Antibody Fv designs against the NbdA GGDEF domain

The starting design was an antibody Fv that sat across helices and adjoining loops of the GGDEF domain of NbdA, a cyclic di-GMP phosphodiesterase from Pseudomonas aeruginosa. All structures and effects on binding given here came from prediction, with no laboratory measurement.

Target: KGLAVMFLDLDHFKRINDSLGHDSGDQLLKIVSERIRSVLRDSDVVARFAGDEFCVLADLTQDHEAHILSQRLMQKMKEPIALDGRTLVMTASVGVSLYPNDGEQCEELLKNAGLALHQSKACGRNNAQFFSR

Starting design: VH: QVQLVQSGAEVKKPGASVKVSCKGSGYTFTDYFMHWVRQAPGQRLEWIGEIYPRSGSTRYNQKFKGRVTLTVDISASTAYMELSSLRSEDTAVYYCARDKLYSDDSLIWGQGTLVTVSS VL: DVVMTQSPLSLPVTPGEPASISCRSSQSLVFSEGYNFLNWYLQKPGQSPQLLIYGASYRASGVPDRFSGSGSGTDFTLKISRVEAEDVGVYYCMQDLEYPYTFGQGTKVEIK

Folding the sequences together gives this model.
């Protein structure tokens, strides 16, 4: 039995948020949170860490399921969002670490998912990166 | 035992609508996407769309957008596909198939429902 | 839409012999390194399709080990190491990376 720890950041959120009215940014984050939950099971956990960053915890039967989950999450993020009479399209960057191969403790898993997220952004955003040693 | 049981064959006239049901049993209905796929005689399989029962979220093949509606009745563990403005080209066997949200190892198909559109 | 192209479209085989089916996609099926969104189905005569292979190379539960999948990116292969009479039917590749999900034309495998 495995576990995926995933960090998801909205690409270019600050620019998009600055182009919206004050209350519309919070509405956008609520829509995103609902989309993330729509592809998770009841047993999965999503939490918002800061601003435009989300953390997902998912139980895995097989490690490759994390590839599928990350693809499904990113596809949901690409769906057009109708907000304030506008249609917005945005993407996300995702970093993944896998218990136990990428760490056996929470702090290590979170750190390694964060490193993978950094790699995702360095590789041009709008992709998912898995931690590798 | 996981099972998907679809409604019986339908004969329809052009311009009518058809609603095919797919009842799931033996599993937690809300944990799996339900896909709809059709196969016209002598043609390849064609994906129509998907619905996630827990949220009601849908995605449609653009070819059918405006004519297809996917819904679920969670209390009945039943998914529905409604196709309107039927044409003779819509004659096909229509399948439901459940898919684990992010696991492909347990894909199960219904028995298929023949929809015949003829004048 | 991602176009999936199979060859051959008809494959007569002798029991006990190997069989190989090719599938090519019009674009890469890689989302994240290490996983290809390519699946293989078998539709036996008079039956619903059944999943054989997912992720290009992972056998679905209950599928005999004589079935194997390989390939990456845009070129994929399904192999049957020793064809048995129960393997007759139409084989489809299918991609689930991009909406709409799309299938190949099918390869009819039959005993000659």
């Amino acid at each position: 039995k495995g576990l995926a720890v995933m960090f998801l950041d909205l690409d270019h959120f600050k620019r998009i948020n600055d182009s919206l009215g004050h209350d519309s940014g919070d509405q956008l984050l609520k829509i995103v949170s609902e989309r993330i939950r729509s592809v998770l099971r009841d047993s999965d956990v999503v939490a918002r860490f800061a601003g435009d960053e989300f953390c997902v915890l998912a139980d895995l039967t097989q490690d490759h399921e994390a590839h599928i989950l990350s693809q499904r999450l990113m596809q949901k993020m690409k769906e057009p969002i109708a907000l304030d009479g506008r249609t917005l399209v945005m993407t996300a960057s995702v970093g993944v670490s896998l218990y136990p191969n990428d760490g056996e403790q929470c702090e290590e898993l979170l750190k390694n998912a964060g490193l993978a997220l950094h790699q995702s952004k360095a590789c041009g955003r709008n992709n998912a990166q898995f931690f590798s040693r | 035992q996981v099972q998907l049981v679809q409604s019986g064959a339908e004969v329809k006239k052009p311009g009518a609508s058809v609603k095919v049901s797919c009842k799931g049993s033996g599993y937690t209905f809300t944990d799996y996407f339900m896909h709809w796929v059709r196969q016209a005689p002598g043609q390849r399989l064609e994906w129509i769309g998907e619905i996630y029962p827990r949220s009601g979220s849908t995605r449609y093949n653009q070819k059918f957008k405006g004519r297809v509606t996917l819904t679920v009745d969670i209390s009945a563990s039943t998914a529905y596909m409604e196709l309107s403005s039927l044409r003779s080209e819509d004659t096909a066997v229509y399948y439901c198939a459940r898919d684990k949200l992010y696991s492909d190892d347990s894909l199960i198909w219904g028995q298929g429902t023949l929809v015949t559109v003829s004048s | 839409d991602v176009v999936m192209t199979q060859s051959p479209l008809s494959l007569p085989v002798t029991p006990g012999e190997p069989a190989s089916i090719s599938c090519r996609s019009s674009q890469s099926l890689v989302f994240s390194e290490g996983y290809n969104f390519l699946n293989w189905y078998l539709q036996k005569p008079g039956q619903s399709p059944q999943l054989l292979i997912y992720g290009a190379s992972y056998r679905a539960s209950g599928v005999p080990d004589r079935f194997s999948g390989s390939g990456s990116g845009t070129d994929f292969t399904l192999k049957i190491s020793r064809v048995e009479a129960e393997d007759v039917g139409v084989y489809y590749c299918m991609q689930d990376l991009e909406y709409p999900y799309t299938f190949g034309q099918g390869t009819k495998v039959e005993i000659k």

Numbering is sequential along each chain. Binder residues are marked VH or VL, and unmarked residues are the target's. VH Leu101 and VH Tyr102 lay against the loop around Arg41, while VL aromatics lined the helix from His64 to Gln75. Salt bridges joined VH Arg54 to Asp42, VH Arg59 to Glu79 and VL Asp96 to Arg72. Each design was made from, and compared with, the best so far, called the reference.

The first design, VL Y35S, removed a ring that rested on His64, His67 and Ile68. The predicted grip on the target stayed about as it was. The serine hydrogen-bonded to His67, and the pose shifted, pairing VH Glu50 with Arg72. These gains may have offset the lost packing.

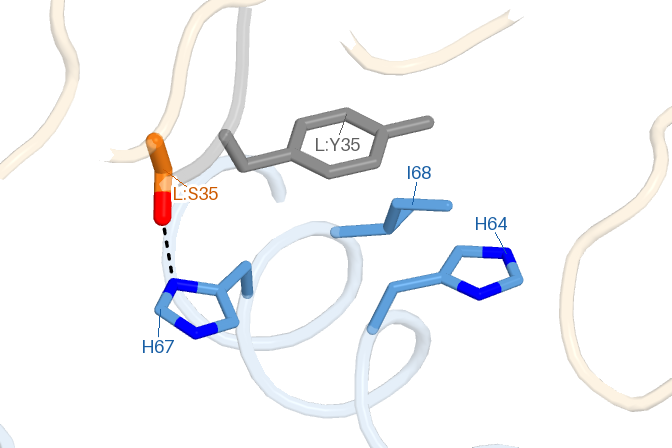
VL Y35S, with the old side chain gray, the new one orange, and target His64, His67 and Ile68 blue. Throughout, dashed lines are the polar contacts of just the one model drawn; a bond that most other predictions lack is treated as absent in the text.

VH Y102K replaced a tyrosine that hydrogen-bonded to Arg41 and Asp44 and lay against Arg41, Ile68 and Leu69. It left predicted binding essentially unchanged. In a shifted pose, the lysine ran along Arg41 and Glu65, and the acidic surroundings perhaps tempered repulsion from Arg41.

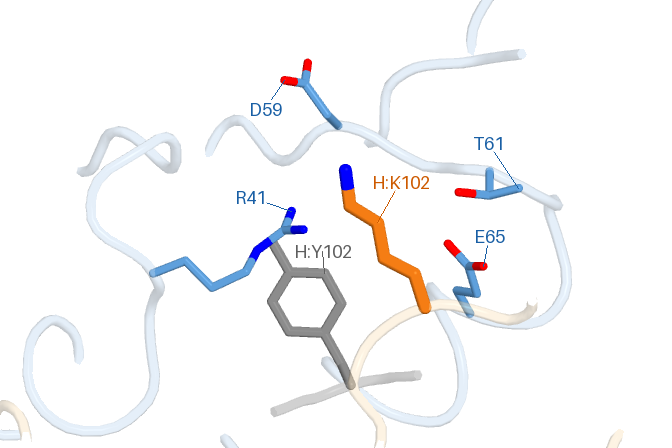
VH Y102K near Arg41, Asp59, Thr61 and Glu65, with the old binder laid onto the new pose.

VL Y35F took the hydroxyl off the ring covering His64, His67 and Ile68. Its influence on modelled binding was about neutral. Phenylalanine covered the same residues, suggesting that the hydroxyl contributed little.

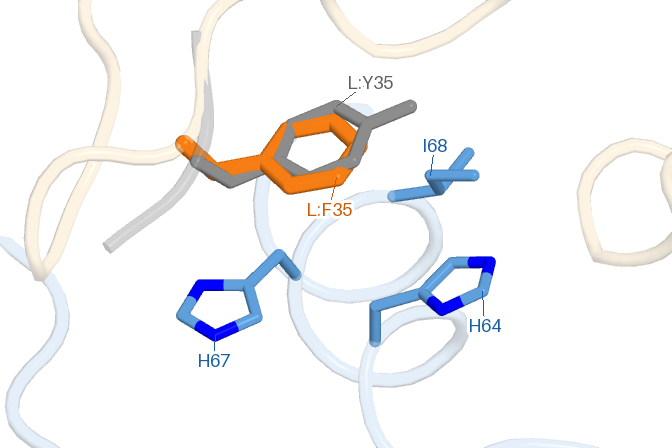
VL Y35F beside His64, His67 and Ile68.

VH S55F, at a serine with no steady contact, was combined with VH Y102K, which again removed the tyrosine from Arg41, Asp44, Ile68 and Leu69. This variant was predicted to be a far weaker binder. The phenylalanine met Arg37 and Ser38, and the lysine, still near Arg41, reached Asp44 and the Asp59 backbone, but VL Asp96 lost its bonds to Arg72. Since the lysine alone had been tolerated, the bulk at VH 55, by itself or in combination, was the likely cause.

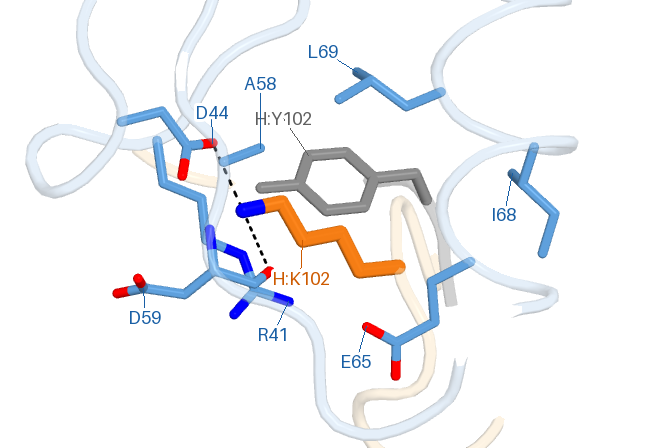
VH Y102K among Arg41, Asp44, Asp59 and Glu65.

VH Y102W enlarged the ring beside Arg41 and Asp44, and VL Y99L replaced a tyrosine resting on Gln75. The computed grip was much the same. Tryptophan spread from Leu40 and Arg41 across to Ile68 and Leu69, perhaps making up in packing for the lost hydrogen bonds. Leucine kept the Gln75 contact.

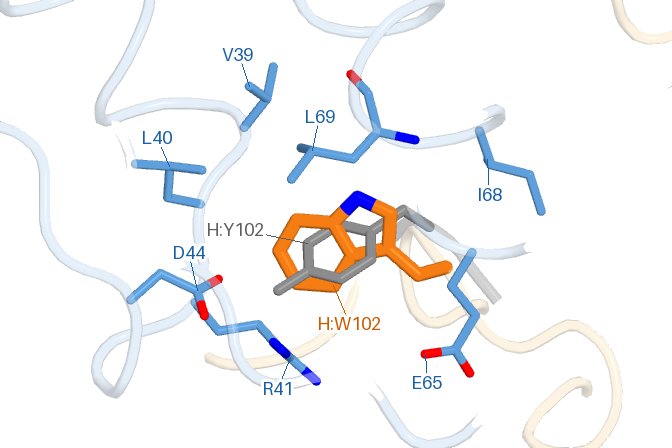
VH Y102W among Leu40, Arg41, Asp44, Glu65, Ile68 and Leu69.

VH Y102E put an acid in place of the same tyrosine between Arg41, Asp44, Ile68 and Leu69. It greatly weakened predicted binding. The pose shifted, and the glutamate made only a salt bridge to Arg41. That probably could not repay the lost packing and the cost of a negative charge near Asp44 and Glu65.

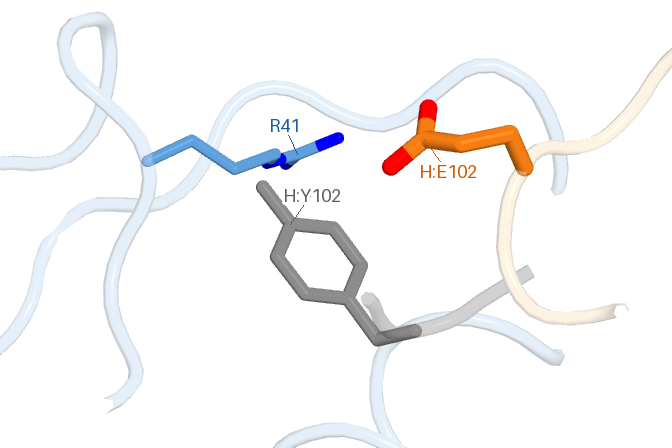
VH Y102E beside Arg41, with the old binder laid onto the new pose.

VH L101I changed a leucine touching Val39, Leu40 and Arg41, and VH Y102F removed the hydroxyl bonded to Arg41 and Asp44. Together they favored binding in the prediction, and this design became the reference. The isoleucine faced Glu65 and Ile68, while the phenylalanine leaned on Arg41 and bonded to Glu65 through its backbone. VH Tyr52 picked up Val39 and Leu40, and VH Phe33 met Arg72 as VL Asp96 let go of it. The redistributed packing may explain the gain, which could not be assigned to either replacement.

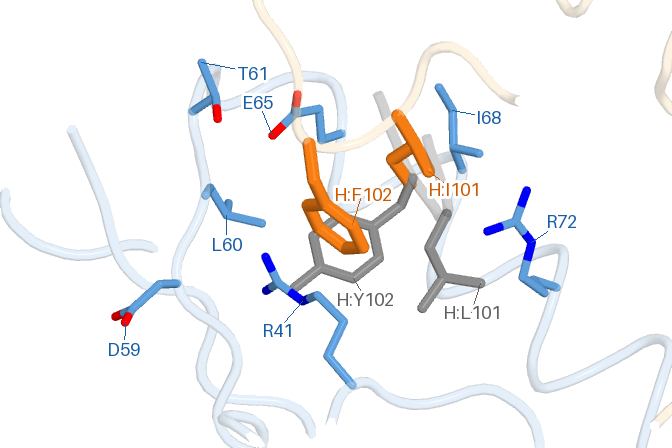
VH L101I and VH Y102F near Arg41, Glu65 and Ile68, with the old binder laid onto the new pose.

VH I101S and VL F37L shrank side chains that both touched Ile68, the former also meeting Glu65 and the latter Gln71. This variant was expected to be a much poorer binder. No reliable pose emerged, so its contacts were unknown, though loss of nonpolar cover over Ile68 was a plausible cause.

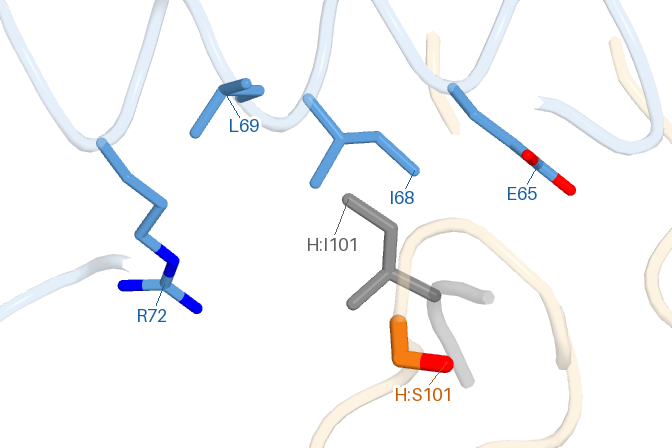
VH I101S with Glu65, Ile68, Leu69 and Arg72.

VH S55Q lengthened a serine now bonded to the Ser38 backbone, and VH S103R replaced one that grazed Thr61 and Glu65. The modelled grip hardly changed. The glutamine reached the Glu34 backbone, and the arginine came near the like charge of Arg41. A shift in pose traded contacts at Val39 and Arg72 for ones at Lys76, apparently an even exchange.

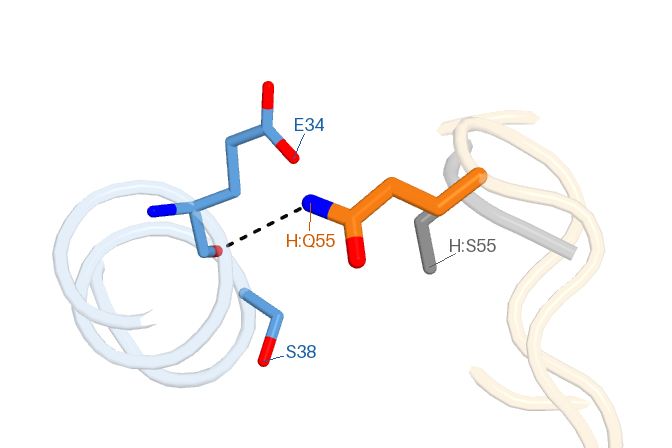
VH S55Q near Glu34 and Ser38, with the old binder laid onto the new pose.

VL Y54T replaced a framework tyrosine that hydrogen-bonded to Gln62 and His64 and rested on the latter. It slightly strengthened predicted binding and was carried into the reference. The threonine only brushed His64, so the contacts did not explain the gain.

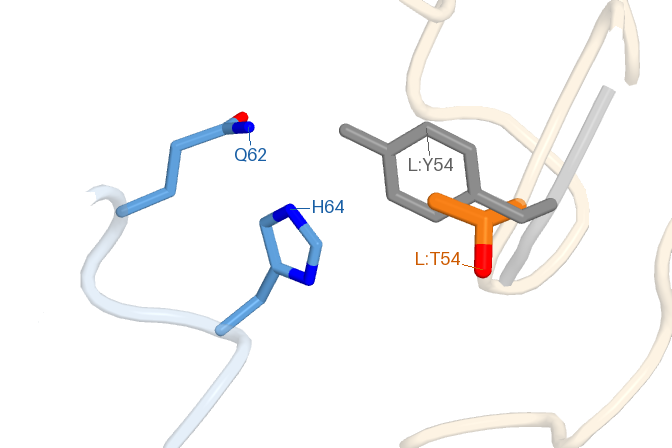
VL Y54T beside Gln62 and His64.

VH F33D removed a ring from Val39 and Arg72, while VH F102Y restored the hydroxyl on the ring against Arg41. The pair disfavored computed binding. The tyrosine regained its original contacts, but the pose shifted and the aspartate scarcely reached the target. Lost packing by VH Phe33 and VH Tyr52 may have contributed, as may the approach of VH Asp31 to Asp42.

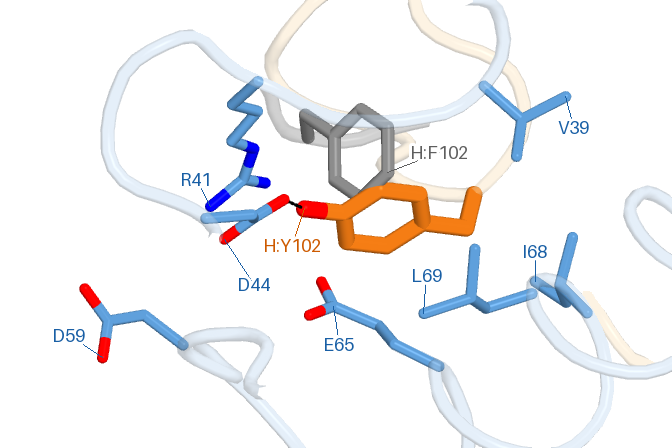
VH F102Y among Arg41, Asp44, Ile68 and Leu69, with the old binder laid onto the new pose.

VL E33H changed a glutamate that skimmed His67, and VL Y35F again trimmed the tyrosine on His64, His67 and Ile68. This variant was predicted to bind about as well as the reference. The phenylalanine kept its partners, and the histidine met Gln129 and Phe130, added contacts that seemed to be worth little.

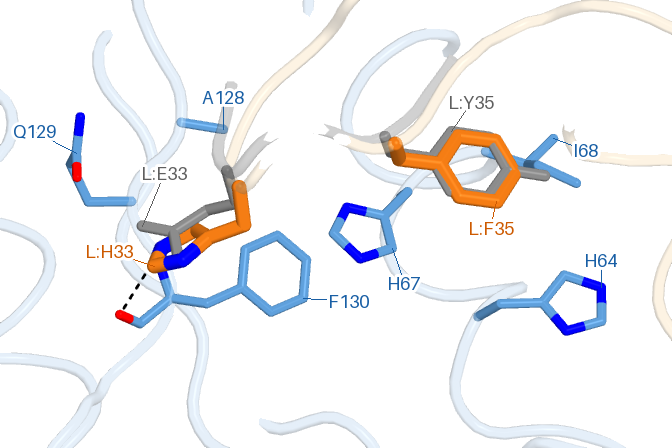
VL E33H and VL Y35F near His64, His67, Ile68, Gln129 and Phe130.

VH K100S shortened a lysine in faint contact with Ile68, and VL F31E replaced a ring seated on Ser70, Gln71, Met74 and Ala128. The predicted grip loosened. The serine made no lasting contact, and the glutamate only grazed Gln71. A charge probably suited this partly nonpolar patch poorly, although the replacements were not tested separately.

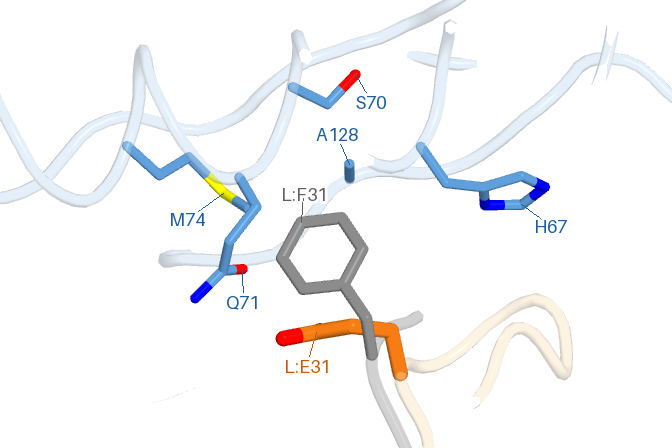
VL F31E beside Ser70, Gln71, Met74 and Ala128.

VH I101L restored leucine where isoleucine touched Glu65, Ile68 and Leu69, and VH F102R replaced the ring on Arg41. They strengthened predicted binding, and both entered the reference. The leucine kept those contacts and added Arg72. The arginine lay along Arg41 and Leu60, formed a salt bridge with Asp44 and hydrogen-bonded to the Asp59 backbone. Together these gains probably outweighed repulsion from Arg41.

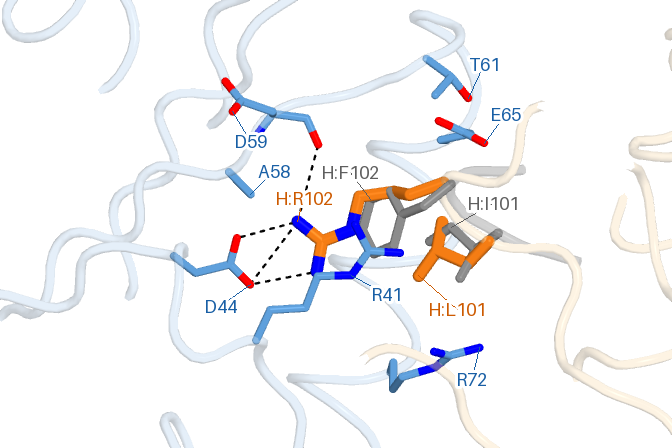
VH I101L and VH F102R among Arg41, Asp44, Asp59, Glu65 and Arg72.

VH R54Q replaced an arginine that paired with Asp42 and bonded to the Arg37 and Leu40 backbones, and VH R102A cut back the one reaching Asp44 and Asp59. The combination strongly disfavored modelled binding. The glutamine made just a hydrogen bond to Asp42, while the alanine touched Glu65 and made a backbone bond with Thr61. Losing both salt bridges was a likely cause, with each one's share unknown.

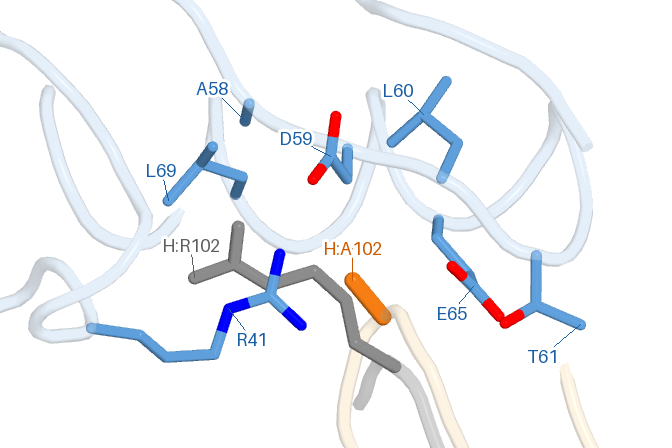
VH R102A near Arg41, Asp59, Thr61 and Glu65.

The best design overall was the reference formed by VH I101L and VH F102R. With VH 101 back to leucine, it differed from the start only by VH Y102R and VL Y54T, yet was predicted to bind far better, with a confidently modelled interface.

Final design: VH: QVQLVQSGAEVKKPGASVKVSCKGSGYTFTDYFMHWVRQAPGQRLEWIGEIYPRSGSTRYNQKFKGRVTLTVDISASTAYMELSSLRSEDTAVYYCARDKLRSDDSLIWGQGTLVTVSS VL: DVVMTQSPLSLPVTPGEPASISCRSSQSLVFSEGYNFLNWYLQKPGQSPQLLITGASYRASGVPDRFSGSGSGTDFTLKISRVEAEDVGVYYCMQDLEYPYTFGQGTKVEIK

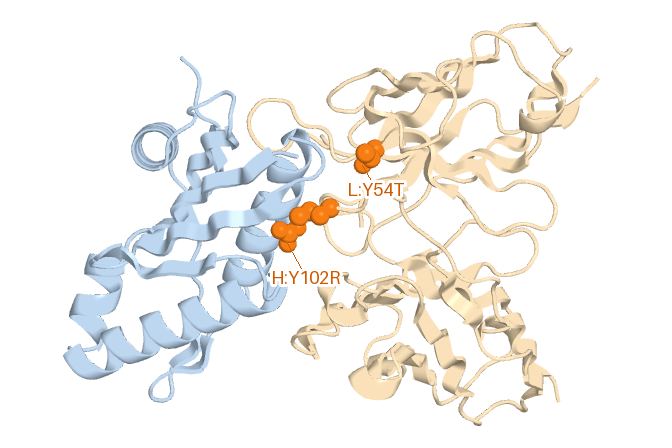
The final complex, with the target pale blue, the binder pale orange and side chains that differ from the start as orange spheres.

Against this target, the predictions favored an aliphatic side chain at VH 101 over Ile68 and Leu69, paired with a large one at VH 102. The best pair was leucine with an arginine reaching Asp44 and Asp59, though lysine made similar bonds in a poor design, so those bonds alone were no guarantee. The favored interface also kept VH Arg54 on Asp42 and aromatic rings at VH 33 and VH 52 by Val39, VL 31 by Met74 and VL 37 by Ile68. VL 35 tolerated serine or phenylalanine, and threonine was slightly preferred at VL 54. The predictions argued most directly against glutamate at VH 102. From paired replacements only, they also argued against acids at VH 33 or VL 31, phenylalanine at VH 55, smaller side chains over Ile68, and removing the arginines at VH 54 and VH 102 together.